# Reading a nanobody interface on an HD domain protein

The starting design is a 116-residue nanobody that lays its three CDR loops and part of its framework against an HD domain-containing protein from Actinomycetes.

Target: MTRVAAQAARYARTVDPRRRDALIAAAWLHDIGYVPALRDTGFHPVDGARYLRARGWPEEVCALVAHHSGARYIAAERGIDEALSDFTFVEDEVTDAVTLADQTSSPTGHTVMDVEDRMRDMLDRHGPDSPHHRAHPKRASYFRAVRDRVGRRLDADDAGAPNPV

Starting nanobody: EVQLVESGGGQVETGGSLRLSCQASGSTSDIIFYAWFRQRPGKEREFVATIFPITGFITYGSSVKGRFTISRDNAKSTVYLQMNSLKPEDTAVYYCYALDPLGDSWGQGTQVTVSS

Modelled complex:
Amino acid sequence: MTRVAAQAARYARTVDPRRRDALIAAAWLHDIGYVPALRDTGFHPVDGARYLRARGWPEEVCALVAHHSGARYIAAERGIDEALSDFTFVEDEVTDAVTLADQTSSPTGHTVMDVEDRMRDMLDRHGPDSPHHRAHPKRASYFRAVRDRVGRRLDADDAGAPNPV
Amino acid sequence: EVQLVESGGGQVETGGSLRLSCQASGSTSDIIFYAWFRQRPGKEREFVATIFPITGFITYGSSVKGRFTISRDNAKSTVYLQMNSLKPEDTAVYYCYALDPLGDSWGQGTQVTVSS
Repeated sequence: MTRVAAQAARYARTVDPRRRDALIAAAWLHDIGYVPALRDTGFHPVDGARYLRARGWPEEVCALVAHHSGARYIAAERGIDEALSDFTFVEDEVTDAVTLADQTSSPTGHTVMDVEDRMRDMLDRHGPDSPHHRAHPKRASYFRAVRDRVGRRLDADDAGAPNPV
Repeated sequence: EVQLVESGGGQVETGGSLRLSCQASGSTSDIIFYAWFRQRPGKEREFVATIFPITGFITYGSSVKGRFTISRDNAKSTVYLQMNSLKPEDTAVYYCYALDPLGDSWGQGTQVTVSS
């Protein structure tokens, strides 16, 4: 959780200044659904997002938590995509930034990893019959697209006047 | 188990300031974050501010950003909400909140009334 927030701060300049607080909040909260007391469906993106919504958190933060790191691909393989559909998905600069922040942070949250290495580590940790393995072809394609889009936004920002952070 | 007790509410004129305090007791070492929520008359409870005790990460609801400041005194297990430039729409019951691995805890609430 700590490294993901640091990576999100690195990518914050790819995001409209008015949405950066939502990006950083989502980076801190994305795994909150693993807290045992928050367990509902057993799928942490949904469980976290439902919890936050029920407590009155801004909807943008709830949606970012629900959809972080291509959650929809995992939900499809688990047969729970209906529960995830209660949260709007928008493929935009903020969703990309939180996803790349998560996918460039080690699973323990202590080190930076390349997206390809992070995906390899994920496959090593999960069994071949897991939802993660079954989702991997589509989810990997999505992660590579996110990396490319965030990279282009970083390059465009380097070409223009930087915003203070 | 965590117990939360708010103080510092009251009546103040528009443009004034108040500081809310929340004393946490019990098993406070495992708290994931503290927050303030409020419930305005006839409205649902809404997010005001949060602080993560380990890293000091802070964020605010859009209606209070720039006017309210959340802070924490780690040694006293106390969370504060400094409310400046108060408006009549800030009139609400304010609740201290904490989340730990066993669930959430709410204070009893403290009334803030902002008169015009």

Numbering is sequential along each chain, not an antibody scheme. The binder's CDR2 covers target I24, A25, W28 and L29, while CDR1 reaches target I32, V35 and W57. Framework F47 makes a backbone hydrogen bond with target G56, and K65 forms a salt bridge with target D21. CDR3 meets target L38, Y51 and R55.

Every structure and outcome here comes from computation, not from an assay. Each round mutates the best design so far, called the parent.

## The CDR2 and CDR3 contacts

Do F57M and Y97F together reduce the binder's predicted hold on the target? Yes, greatly. In the parent, F57 in CDR2 rests on target I24, A25 and W28, and Y97 in CDR3 hydrogen-bonds to target Y51. Phenylalanine lacks the hydroxyl for that bond, but the variant has no reliable placement, and either mutation could be responsible.

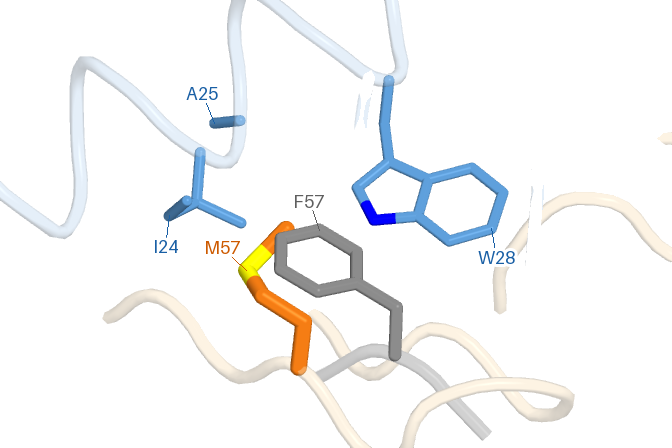
F57M beside target I24, A25 and W28, with the old side chain gray, the new one orange and target residues blue. Dashes in these pictures mark polar contacts in a single prediction; the text counts only contacts that most of the models share.

Will L99V and G103A, both in CDR3, strengthen the modelled engagement? No, it is far weaker, with no dependable binding position. Binder L99 nestles against target I32, L38 and Y51, while G103 grazes target A37. Valine may be too short, or alanine may restrict the loop.

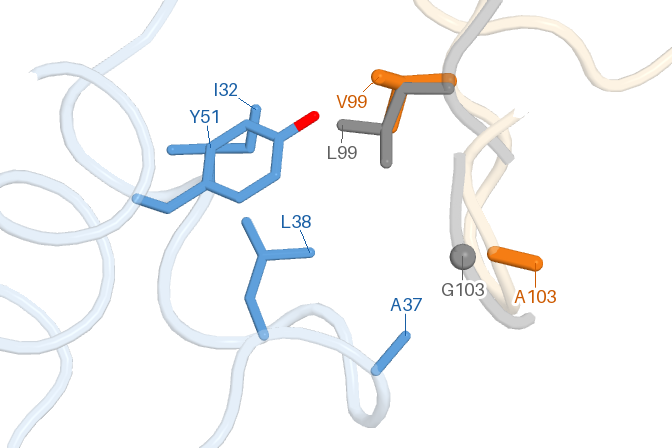
L99V and G103A with target I32, A37, L38 and Y51.

Is predicted binding lower or higher after I32N in CDR1 and L102Y in CDR3? Lower, and the complex becomes uncertain. Binder I32 leans on target V35, a hydrophobic partner that polar asparagine may suit poorly. Binder L102 only brushes target A37, and tyrosine's effect there cannot be separated.

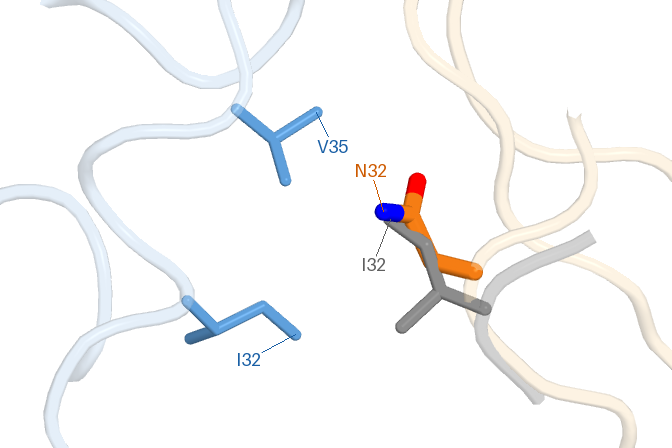
I32N near the target's I32 and V35.

Does G103P alone loosen the computed hold? Yes, severely, leaving no credible arrangement. Glycine hardly meets target A37, so lost contact explains little. With the alanine variant, this suggests CDR3 needs glycine's backbone freedom or small size.

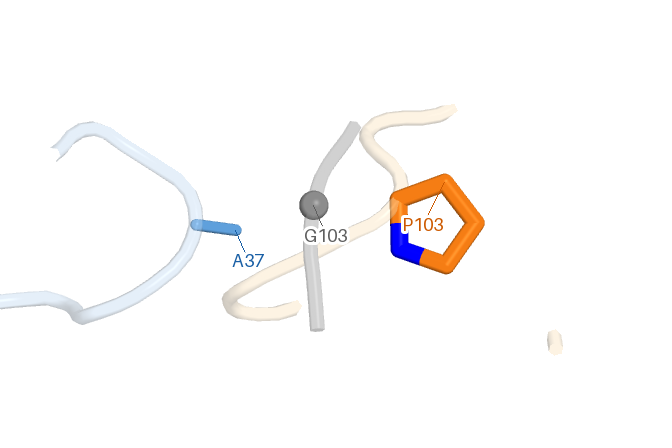
G103P near target A37.

Will F57T and I58V in CDR2 let the binder engage more strongly? Yes, much more strongly in the prediction, and this becomes the parent. T57 only skims target I24 and W28, and V58 comes just within reach of target D21. Binder T59 now settles on target D21 and I24, and binder F33 on target L29. Removing the bulky ring may let neighbors sit closer, though neither mutation is tested alone.

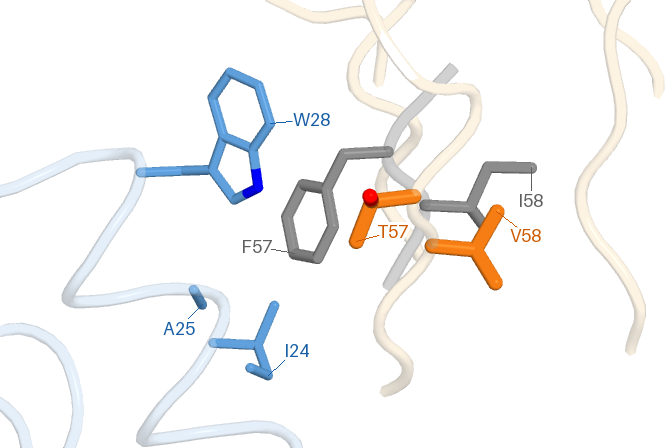
F57T and I58V with target I24, A25 and W28.

Is modelled binding lower or higher with D100K and D104V in CDR3? Much lower, without a trustworthy complex. Binder D100 scarcely reaches target V35, but D104 hydrogen-bonds to target Y51 and forms a salt bridge with target R55. Valine can do neither, a plausible cause, although lysine's charge may contribute.

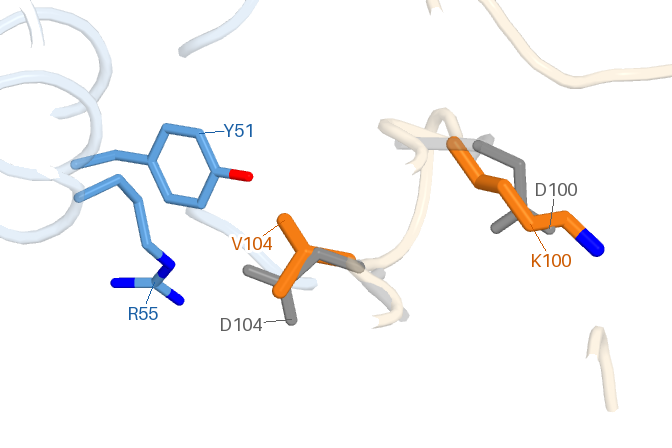
D104V and D100K near target Y51 and R55, with the variant laid onto the parent's pose.

## CDR1 and the loop edges

Does I32F reduce the expected hold? No, the hold becomes firmer, and the mutation is kept. Isoleucine in this parent only grazes target V35, whereas the larger ring lies against it. Binder R45 also gains a hydrogen bond to the backbone of target R55, and binder T57 closes onto target W28.

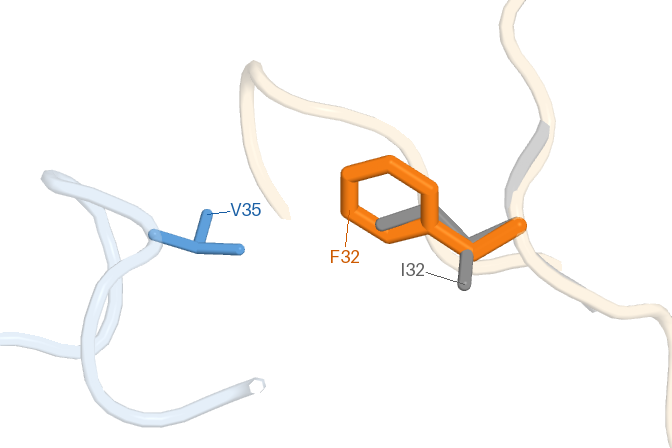
I32F beside target V35.

Will F32L with T55G in CDR2 improve predicted engagement? No, it weakens. Leucine only brushes target V35, glycine gives up threonine's contact with target W28, and binder R45 loses its hydrogen bond. Both side chains shrink, and either loss could matter.

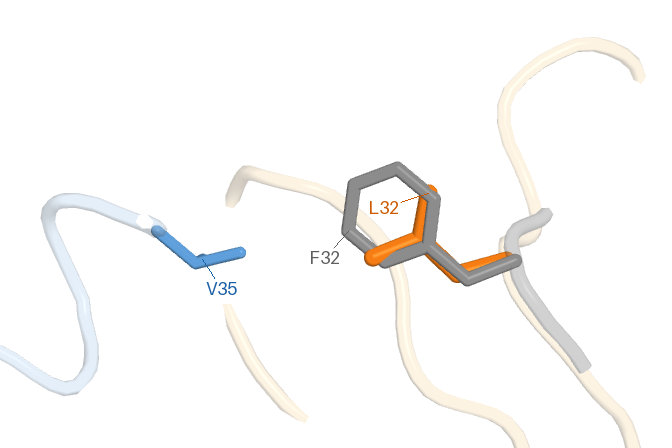
F32L beside target V35.

Is computed binding lower or higher after P53I in CDR2 and L102E in CDR3? Neither; it is essentially the same, and the parent stays. Position 53 makes no lasting contact before or after, and 102 still just skims target A37. Such peripheral sites seem able to absorb these changes.

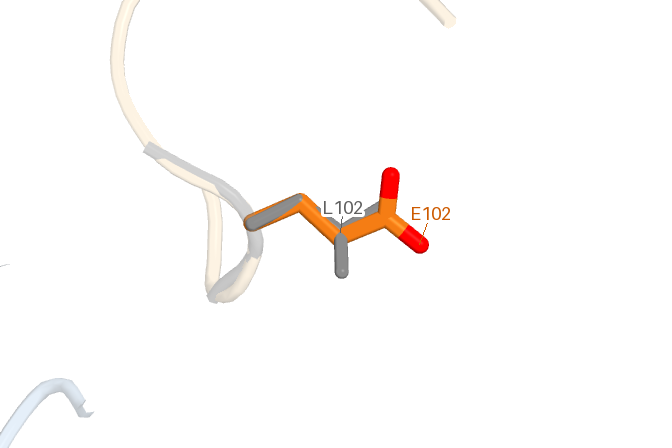
L102E, with no target residue close enough to draw.

## The helical faces at target D21 and Y51

Do T57V and T59Q in CDR2 reduce the modelled hold? Yes, sharply. Valine moves from threonine's partner, target W28, to target D21 and I24. Glutamine hydrogen-bonds to the D21 backbone and keeps A25, but leaves I24. Meanwhile, binder F37 loses target G56 and W57, and the R45 bond disappears. Despite some new contacts, the framework appears less well seated.

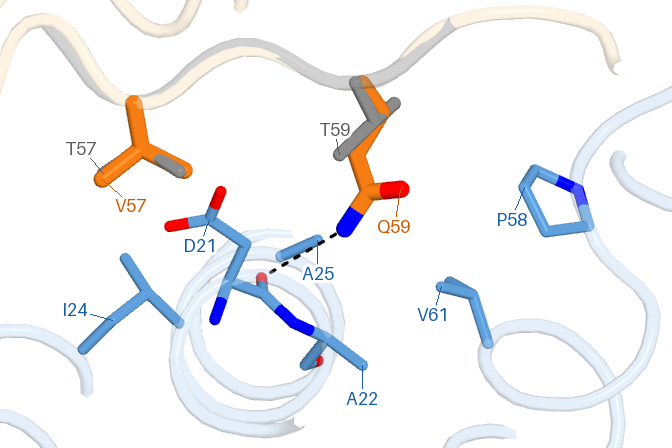
T59Q and T57V near target D21, I24, A25 and P58, with the old binder laid onto the new pose.

Will L99I let the binder engage more strongly? No, far less strongly, the prediction says. Both side chains touch target L38 and Y51, so the contacts do not explain it. Isoleucine, like valine, branches next to the backbone, which may fit poorly here.

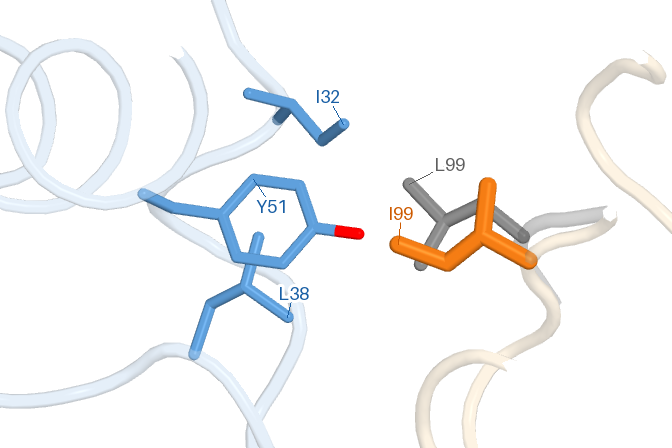
L99I with target I32, L38 and Y51.

Is expected binding lower or higher after Y97K and L99N? Far lower, with no convincing placement. Lysine replaces a hydrogen-bond partner of target Y51 and brings positive charge near target R55. Asparagine puts a polar group where leucine meets target L38 and Y51. Either could be costly.

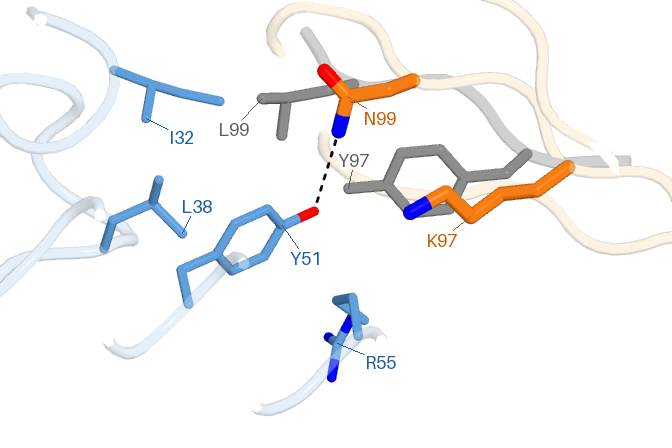
L99N and Y97K with target I32, L38, Y51 and R55.

## Around target W28 and W57

Do F52L and V58D in CDR2 weaken the predicted hold? Yes, greatly. Binder F52 lies on target W28 and L29, whereas leucine meets I24, A25 and W28. Aspartate sits near target D21, where like charges probably repel. Binder F32 gains a backbone hydrogen bond to target W28, but the R45 bond and F37's contacts with target G56 and W57 go.

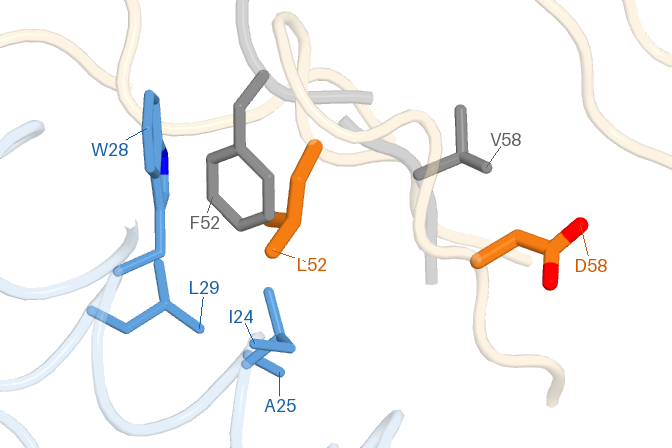
F52L and V58D with target I24, A25, W28 and L29.

Will F52V alone strengthen the computed engagement? No, it is much weaker. Valine touches target W28 and W57, the binder shifts, and the same F37 and R45 contacts vanish. Both replacements suggest that the ring at 52 helps keep the framework in position.

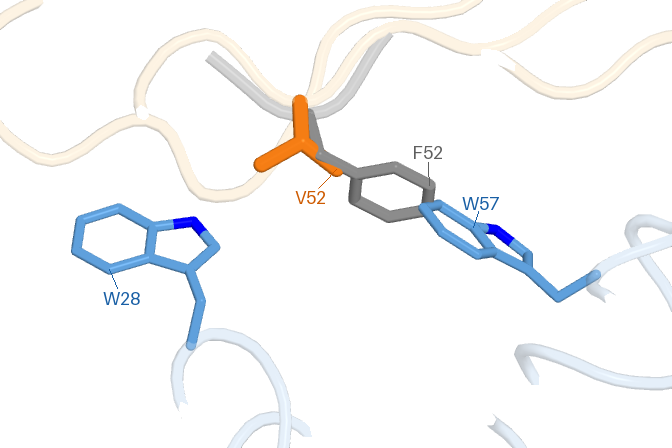
F52V near target W28 and W57, with the old binder laid onto the new pose.

Is modelled binding lower or higher after T50F in CDR2? Much lower. Phenylalanine keeps threonine's contact with target W57 and adds A25, but binder R45 loses its bond, F52 leaves target L29, and I54 leaves target T2. The ring probably crowds this spot.

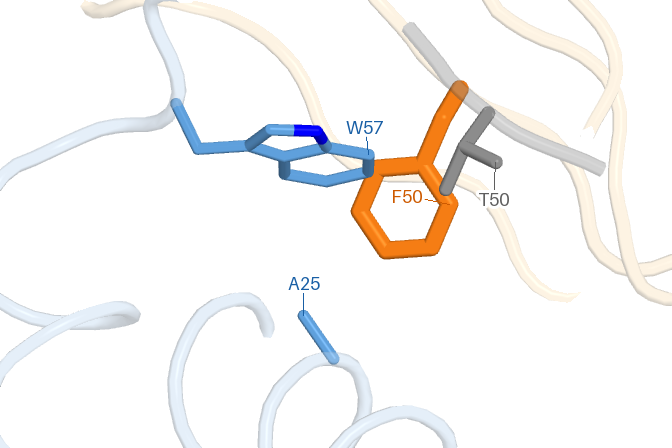
T50F with target A25 and W57.

Do T57S and D104R reduce the predicted hold? Yes, drastically, and the binder's position becomes unclear. Serine trims the side chain resting on target W28. Arginine replaces the aspartate bonded to target Y51 and R55. Repulsion from R55 is a likely cause, though it is not isolated.

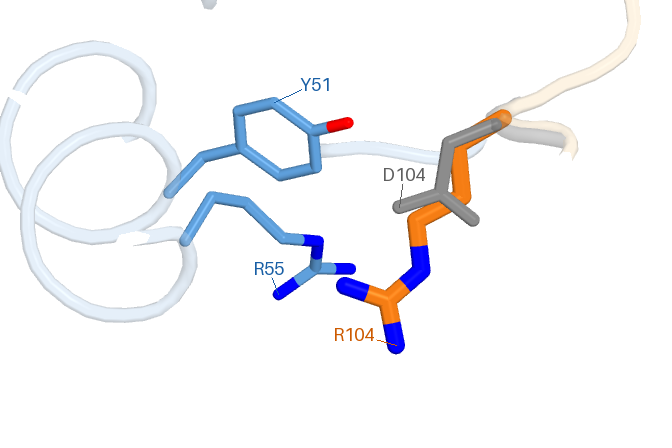
D104R near target Y51 and R55, with the variant laid onto the parent's pose.

Will F33L in CDR1 and I54A in CDR2 let the binder engage more strongly? Yes, predicted engagement improves, and both are kept. Leucine retains target W57 but releases L29, as does binder F52. Alanine touches target W28 where isoleucine touched T2, and binder W106 gains target R55. The smaller pair may allow closer seating, but their separate effects are unknown.

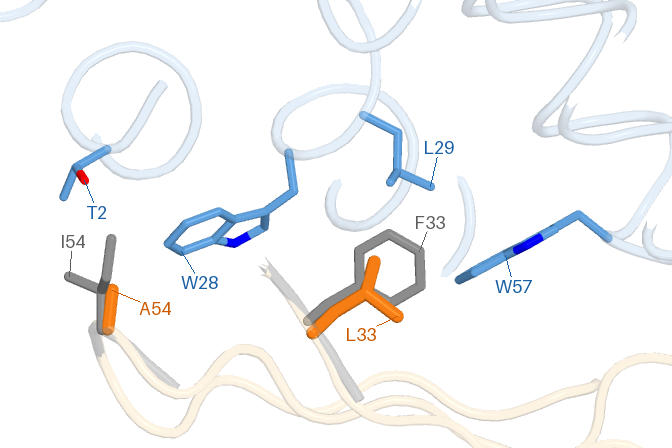
F33L and I54A with target T2, W28, L29 and W57.

## The whole interface

The best design carries I32F, F33L, I54A, F57T and I58V. Its interface is confidently modelled, and its predicted binding is far better than at the start.

Final nanobody: EVQLVESGGGQVETGGSLRLSCQASGSTSDIFLYAWFRQRPGKEREFVATIFPATGTVTYGSSVKGRFTISRDNAKSTVYLQMNSLKPEDTAVYYCYALDPLGDSWGQGTQVTVSS

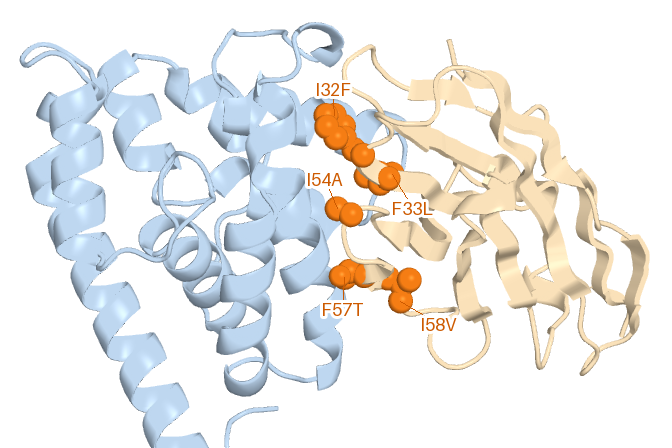
The final complex, with the target pale blue, the binder pale orange and the changed side chains as orange spheres.

The predictions favor covering target W28 with an aromatic F52 and compact A54, T55 and T57. Target W57 takes hydrophobic contact from binder L33, F37 and F47, plus a small T50. Near target D21, they favor T59 and a positive K65. Target Y51 and R55 are best served by binder Y97's hydroxyl, leucine at 99 and an acidic D104, with R45 bonding to the R55 backbone. They also prefer phenylalanine at binder 32, although it is not a main contact in the final model, and glycine at 103.

They disfavor bulk at binder 50, a smaller side chain at 52, isoleucine at 99 and proline at 103. Paired mutations also caution against like charges facing target D21 or R55, and a new loop contact is a poor trade when it pulls the framework away from target R55, G56 and W57.